The target is CutA, a divalent-cation tolerance protein from Notoacmeibacter. The site spans one face of a helix, the loop after it and an adjoining strand, and mixes hydrophobic side chains with charged ones, most of them acidic.

Target sequence: MIEVHVTTHSRDTALKLAKDALGERLAACANIVDQITSLYWWEGQIEHDKESLVIFKTSKARADELTAFIIANHGYDLPAIIRHEEVIPTPEYRRWVHQETKADQ

The binder is a 125-residue nanobody that starts as: QVQLVESGGGLVQAGGSLRLSCAASGRISSIYAMGWFRQAPGKEREFVAAILLSGGTTYYADSVKGRFTISRDNAKNTVYLQMNSLKPEDTAVYYCAALSLAPYTDDVKRLIIYWGQGTQVTVSS

Predicted structure:
């Protein structure tokens, strides 16, 4: 199982991205952690923002497509997209994720 | 590293067509998608189109759907953007992009995007 983590500038962006990705069966689940504090270097200074974190749960078969979809639909700055390649869920959860991310209906 | 070379930009009348090409070279085995972004003066770079190298699934920005077509030639490691029914709003520098994953930790990877130097597309009214 694969997790894809992405930060967004707002909860509304996170929610839209999550709904669209699930609608395309690119992920089985998306968890949104709102109001995270992000610190990062920008133009020689440490900046801070409030952002949202989206955690997508998907299959290996769909992860590349999900990542491309996020880039296509993020709509502005290139997001920090991080893939956790070897996530070990309970066996039933793994089966459910694979079932829900098949391209057929 | 990956090198991307764009070609095919230029000046065209509204309603006309252009075909952009992007050839990839270097360490291309880790590339899983290629695509196009564009940047108009005073605007942020925006997504245009992408193609997955496995399976050939395509993505388009809503503003170009039905007018632009992305395709690839695997034998040449080249992607094409066929741009039809061009509008003045399509005027921008077009950048080829290649999407790759690099190791971050043992079981975590990060996205790396390689960029071309860009090719100018100008659509006159």
């Amino acid at each position: 199982m694969i997790e894809v983590h992405v930060t967004t500038h707002s909860r509304d962006t996170a929610l839209k991205l999550a709904k669209d990705a699930l609608g395309e069966r690119l992920a089985a689940c998306a968890n949104i952690v709102d109001q995270i504090t992000s610190l990062y270097w920008w133009e020689g200074q440490i900046e801070h923002d409030k952002e949202s974190l989206v955690i997508f749960k998907t299959s290996k078969a769909r992860a590349d497509e999900l990542t491309a979809f996020i880039i296509a639909n993020h709509g502005y700055d290139l997001p920090a997209i991080i893939r956790h390649e070897e996530v070990i869920p309970t066996p039933e959860y793994r089966r459910w994720v694979h079932q829900e991310t098949k391209a057929d209906q | 590293q990956v090198q991307l070379v764009e070609s095919g930009g230029g000046l065209v009348q509204a309603g006309g067509s252009l075909r952009l090409s992007c050839a990839a070279s270097g360490r291309i085995s880790s590339i899983y998608a290629m695509g196009w972004f564009r940047q108009a003066p005073g605007k942020e770079r925006e997504f245009v189109a992408a193609i997955l190298l496995s399976g050939g699934t395509t993505y388009y920005a809503d503003s170009v759907k039905g007018r632009f077509t992305i395709s690839r030639d695997n034998a040449k490691n080249t992607v094409y953007l066929q741009m039809n029914s061009l509008k003045p709003e399509d005027t921008a520098v077009y950048y080829c992009a290649a999407l790759s994953l690099a190791p971050y930790t043992d079981d975590v990877k990060r996205l790396i995007i390689y960029w071309g130097q860009g090719t100018q597309v100008t659509v006159s009214s």

All structures and effects on binding described here come from computation, not from measurement. Numbering runs sequentially along each chain and follows no antibody scheme. Each mutant is built on the best design so far, called the parent sequence, and compared with it.

In the Tyr32Glu and Lys109Tyr mutant, predicted binding is far weaker than in the parent sequence. Tyr32 in CDR1 originally rests on target Asp64 and Thr67, while Lys109 in CDR3 makes a backbone hydrogen bond with target Arg83 and lies against Glu85. The mutant cannot be placed reliably, so there are no new contacts to explain the loss.

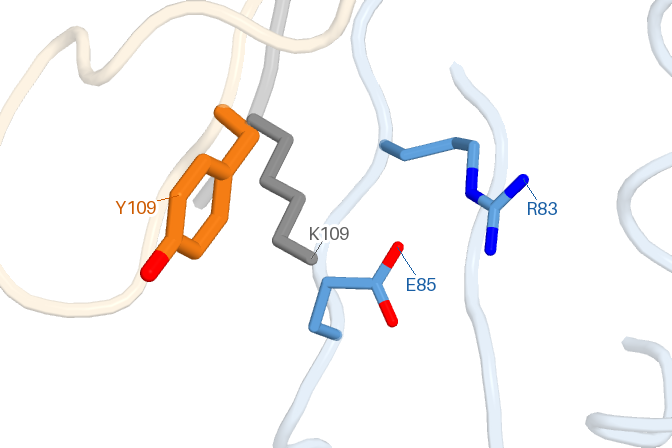
Lys109Tyr is shown with the old side chain in gray, the new one in orange, and target Arg83 and Glu85 in blue. Each close-up shows one of several predicted models, with close polar atoms joined by dashes; a bond that most other predictions lack is treated as absent in the text.

Introducing Leu52Trp, Leu99Asn and Asp107Ser greatly decreases predicted affinity. The original residues meet target Glu65, Ile71 and the Glu85–Glu86 pair, respectively, and no dependable pose emerges for the mutant. Tryptophan may crowd the helix, and polar asparagine is probably a poor partner for Ile71, but neither is tested alone.

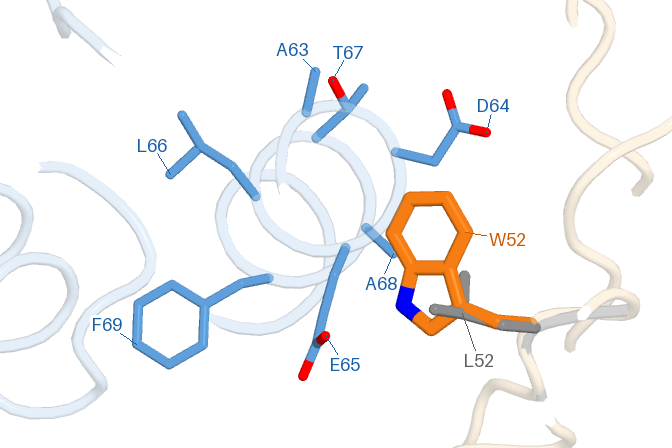
Leu52Trp is overlaid on the parent's pose beside target residues Ala63 to Phe69.

The binder with Thr57Lys and Ile113Ala is predicted to be comparable to the parent sequence, which is kept. Thr57 in CDR2 only grazes target Glu65, whereas lysine forms a salt bridge with it. Alanine at 113 gives up a faint contact with target Ile71, and binder Leu111 settles against target Leu78. These effects may be small or may cancel.

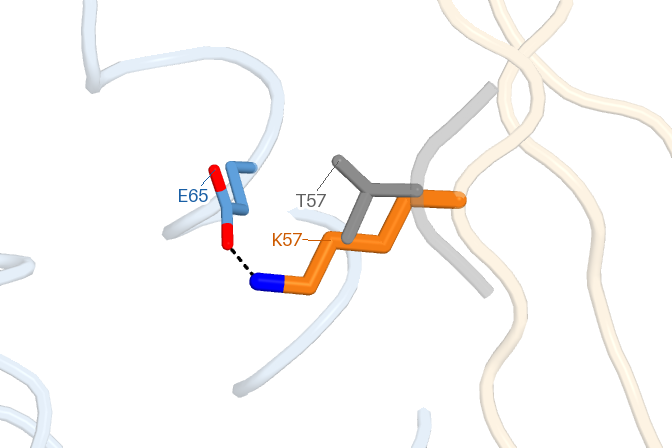
Thr57Lys is shown with target Glu65.

In the Ala33Ile and Leu99Phe mutant, the modelled bond with the target is stronger than in the parent sequence. Ala33 in CDR1 makes no lasting contact, but isoleucine reaches target Thr67 and Ala68. Phenylalanine at 99 in CDR3 keeps the contact with target Ile71. Elsewhere, binder Leu52 picks up target Asp64, and binder Tyr59 loses a hydrogen bond to target Glu65. Fuller hydrophobic packing on the helix plausibly outweighs that loss. Both mutations are carried forward.

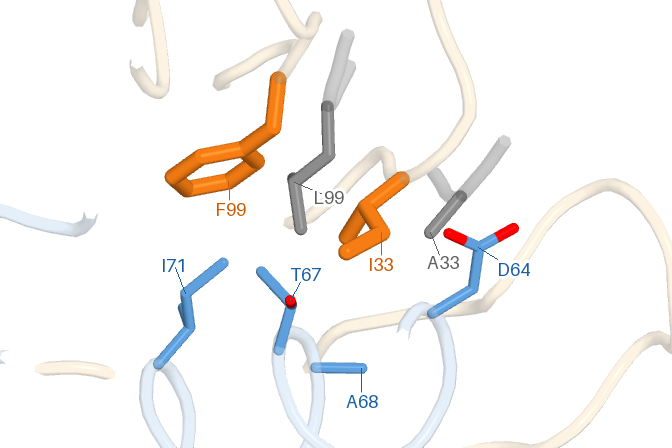
Ala33Ile and Leu99Phe appear with target Asp64, Thr67, Ala68 and Ile71.

Introducing Thr57Lys and Asp107Ser increases predicted affinity, and both join the parent sequence. Lys57 again forms a salt bridge with target Glu65, despite the nearby positive charge of target Arg62. In CDR3, serine preserves the backbone hydrogen bond to target Glu85 while removing a negative charge beside Glu86. Both changes seem to suit this acidic surface, though their shares of the gain are unknown.

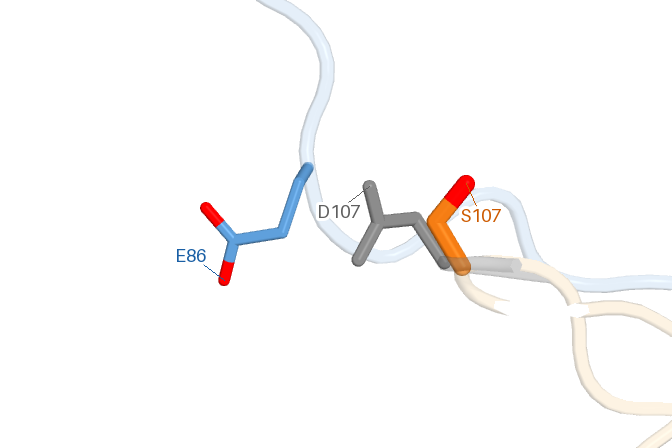
Asp107Ser is shown with target Glu86.

The binder with Val108Thr, Lys109Tyr and Arg110Glu is a weaker predicted hit than the parent sequence. Position 108 still lies on target His84, and 109 keeps its contacts with target Arg83 and Glu85. Position 110 loses only a glancing contact with target Ile82. The contacts explain little, although turning a positive charge negative could be costly near an acidic site.

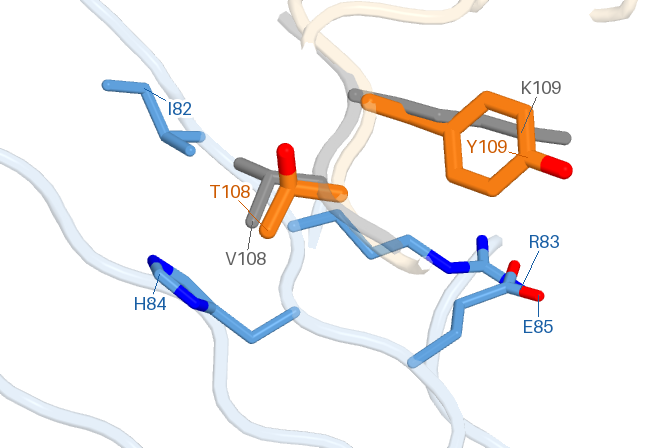
Lys109Tyr and Val108Thr are drawn alongside target Ile82, Arg83, His84 and Glu85.

In the Tyr104Leu, Val108Thr and Ile113Ala mutant, computed binding is stronger than in the parent sequence. Tyr104 has no stable partner, whereas leucine sits against Ile82 on the target strand. Thr108 stays on target His84, and Ala113 retains only a light touch on target Leu78. The new hydrophobic contact is a plausible source of the gain, but it is not isolated. All three CDR3 mutations are kept.

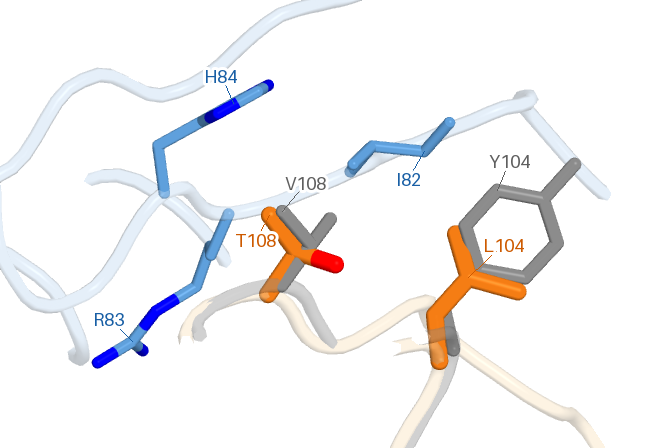
Val108Thr and Tyr104Leu appear with target Ile82, Arg83 and His84.

Introducing Ile28Thr, Ser30Asn and Lys109Tyr leaves predicted affinity about the same, and the parent sequence stands. The two CDR1 positions make no persistent target contact before or after. Tyr109 keeps the contact with target Glu85 and the hydrogen bond to Arg83, which runs through the backbone and so needs no particular side chain. With Tyr109 tolerated here and Thr108 already adopted, Arg110Glu becomes the likelier cause of the earlier loss from that trio.

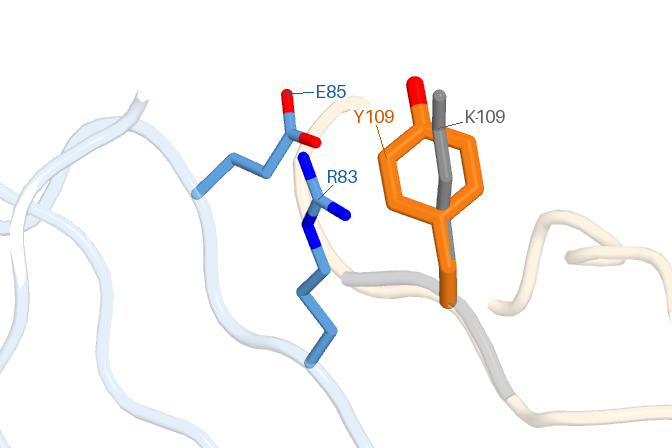
Lys109Tyr is shown beside target Arg83 and Glu85.

The binder with Tyr32His, Tyr59Val and Lys109Val is expected to bind more weakly than the parent sequence. Tyr59 in CDR2 spans target Ala68, Phe69 and Ala72, but valine reaches only Ala72. His32 loses the contact with target Asp64, while Val109 keeps the backbone bond and adds packing against target Arg83. Reduced coverage of the helix is the likeliest explanation.

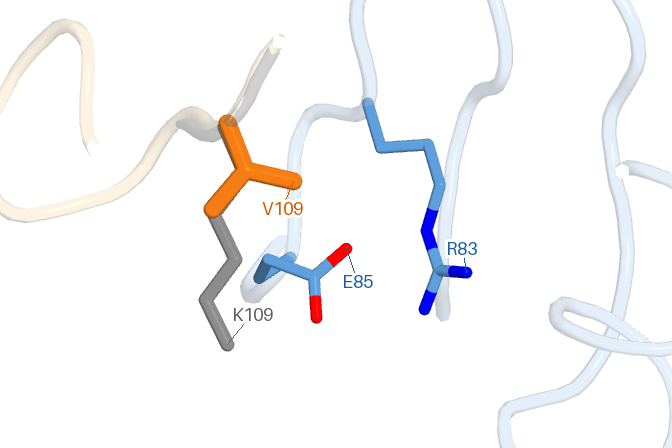
Lys109Val is drawn with target Arg83 and Glu85.

In the Phe99Tyr and Ser107Pro mutant, modelled binding is far weaker than in the parent sequence. Phe99 normally lies against target Ile71, and the Ser107 backbone pairs with that of target Glu85. The mutant has no trustworthy pose, so any cause is inferred. Tyrosine may push a hydroxyl into a hydrophobic contact, and proline, which is rigid and lacks an amide hydrogen, may disrupt the backbone pairing.

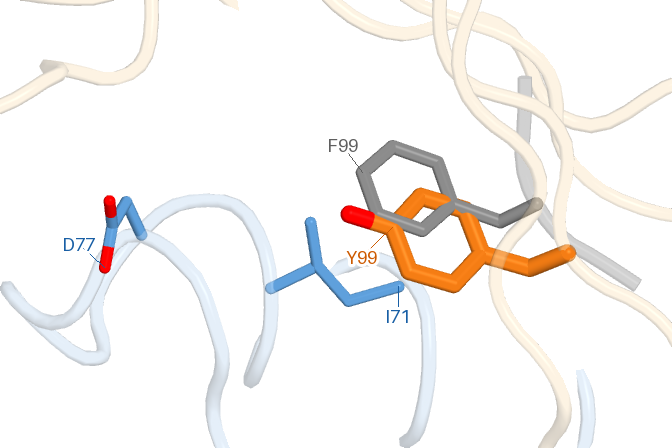
Phe99Tyr is shown with target Ile71 and Asp77.

Introducing Ile33Lys, Lys109Asn and Leu111Trp sharply decreases predicted affinity. In the parent, Ile33 touches target Ala68, Lys109 pairs with target Arg83, and Leu111 nestles against target Ile71 and Ile81 while bonding to the Ile81 backbone. No convincing complex is found for the mutant. A buried charge at 33 or an oversized ring at 111 could each account for this.

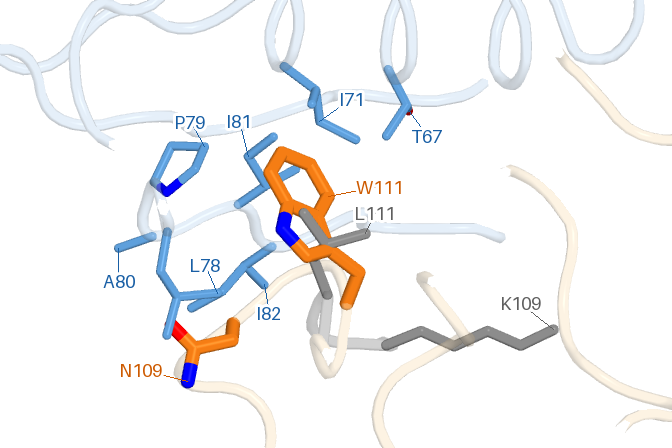
Leu111Trp and Lys109Asn are overlaid on the parent's pose with target Thr67, Ile71 and Leu78 to Ile82.

The binder with Leu111His and Ala113Pro is a far weaker predicted hit than the parent sequence. His111 keeps its packing and backbone bond with target Ile81 but trades Ile71 for Thr67. Pro113 makes fuller contact with target Leu78, and binder Tyr32 gains target Thr67. The added contacts do not compensate, perhaps because histidine is too polar for this patch or because proline strains CDR3.

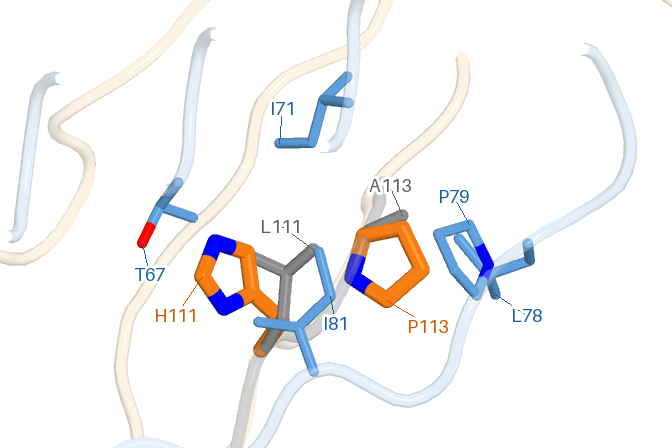
Leu111His and Ala113Pro appear with target Thr67, Ile71, Leu78, Pro79 and Ile81.

In the Thr58Ala and Lys109Tyr mutant, predicted binding is about as strong as in the parent sequence, and neither mutation is adopted. Position 58 in CDR2 has no regular target partner as either residue, and Tyr109 reproduces lysine's contacts with target Arg83 and Glu85. Binder Leu52 adds a contact with target Ala68, without evident benefit.

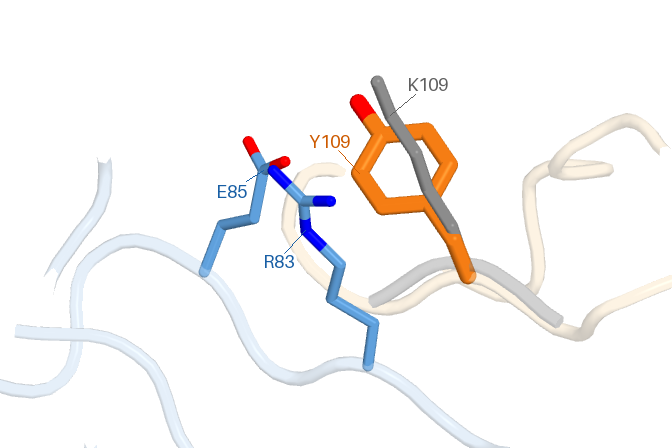
Lys109Tyr is drawn next to target Arg83 and Glu85.

Introducing Lys57Gln and Tyr59Thr decreases computed affinity. Glutamine still lies against target Glu65 but cannot form the salt bridge. Threonine only brushes target Ala72, where tyrosine covers Ala68, Phe69 and Ala72. Framework Phe37 gains a contact with target Ile71, apparently too little to offset the losses in CDR2.

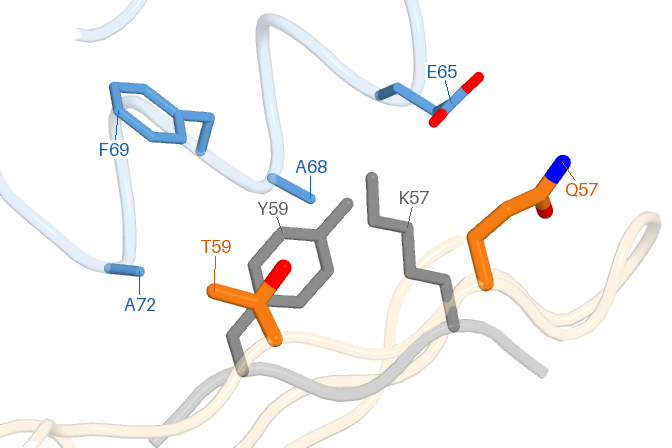
Tyr59Thr and Lys57Gln are shown with target Glu65, Ala68, Phe69 and Ala72.

The binder with Ile31Val, Tyr32Glu and Met34Arg is a stronger predicted hit than the parent sequence, and all three mutations are kept. The contact with target Asp64 passes from position 32 to Val31, and neither Glu32 nor Arg34 engages the target steadily. Binder Ile33 gains target Ile71, and binder Leu111 gains target Leu78 and Pro79. The benefit may therefore be indirect, with a rearranged CDR1 letting the hydrophobic residues seat better. Tyr32Glu also appears in the first mutant, so its effect either depends on context or is outweighed here.

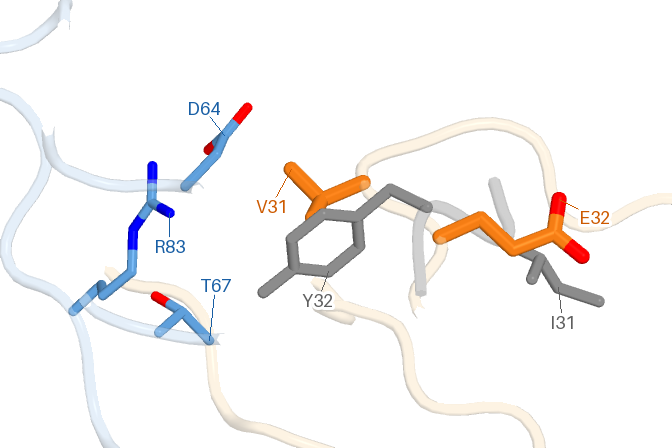
Tyr32Glu and Ile31Val appear with target Asp64, Thr67 and Arg83.

In the Val31His, Lys109Arg and Arg110Val mutant, the modelled bond with the target is weaker than in the parent sequence. His31 adds a hydrogen bond to target Asp64, Arg109 adds a salt bridge to target Glu85, and position 110 still just skims the strand. However, binder Leu104 loses its packing on target Ile82, and binder Leu111 and Ala113 lose theirs on target Leu78. The new polar bonds seem to be worth less than the lost hydrophobic contacts.

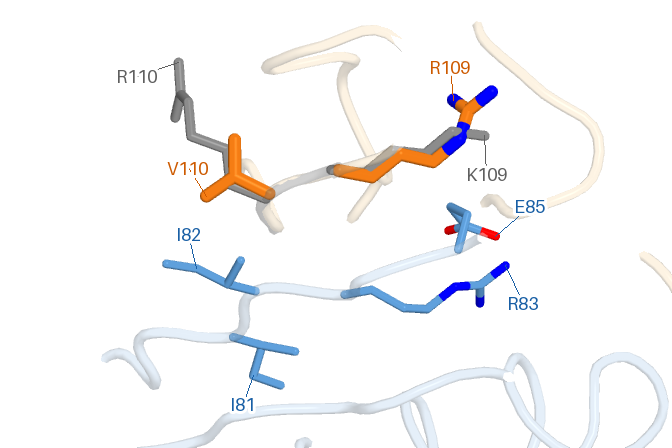
Lys109Arg and Arg110Val are drawn with target Ile81, Ile82, Arg83 and Glu85.

The best design overall carries Ile31Val, Tyr32Glu, Ala33Ile, Met34Arg, Thr57Lys, Leu99Phe, Tyr104Leu, Asp107Ser, Val108Thr and Ile113Ala. It is predicted to bind far better than the starting nanobody, and its interface is modelled with confidence.

Final sequence: QVQLVESGGGLVQAGGSLRLSCAASGRISSVEIRGWFRQAPGKEREFVAAILLSGGKTYYADSVKGRFTISRDNAKNTVYLQMNSLKPEDTAVYYCAAFSLAPLTDSTKRLIAYWGQGTQVTVSS

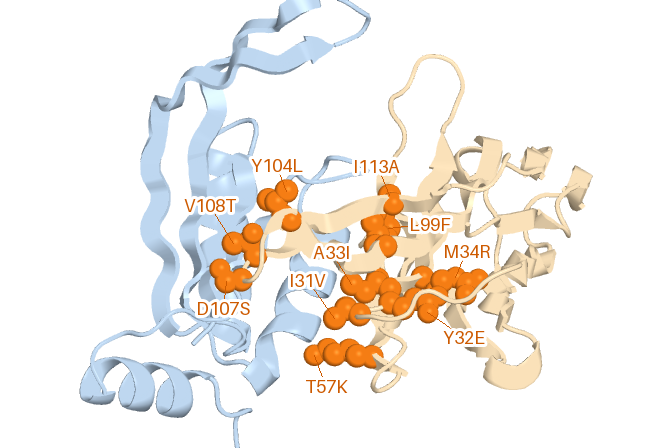
The final complex shows the target in pale blue and the binder in pale orange, with side chains that differ from the start as orange spheres.

The predictions favor a binder that covers the target's hydrophobic residues with nonpolar side chains of fitting size. Binder Ile33, Phe99 and Leu111 converge on target Ile71, with the last two extending to Leu78, and binder Leu104 covers target Ile82. A large aromatic at binder position 59 spans target Ala68, Phe69 and Ala72. CDR3 positions 107, 109 and 111 pair through their backbones with target Glu85, Arg83 and Ile81, and 109 accepts tyrosine about as well as lysine. Around this core, the favored design places Lys57 opposite target Glu65, framework Arg45 opposite target Asp77, and a small neutral residue at 107 near target Glu86.

Because the mutations come in groups, the cautions are inferences. The predictions argue against polar side chains at binder positions 99 and 111, a charge at 33, tryptophan at 52 or 111, small residues at 59, proline at 107 or 113, and replacing Arg110. They also discourage adding polar bonds at the expense of hydrophobic packing.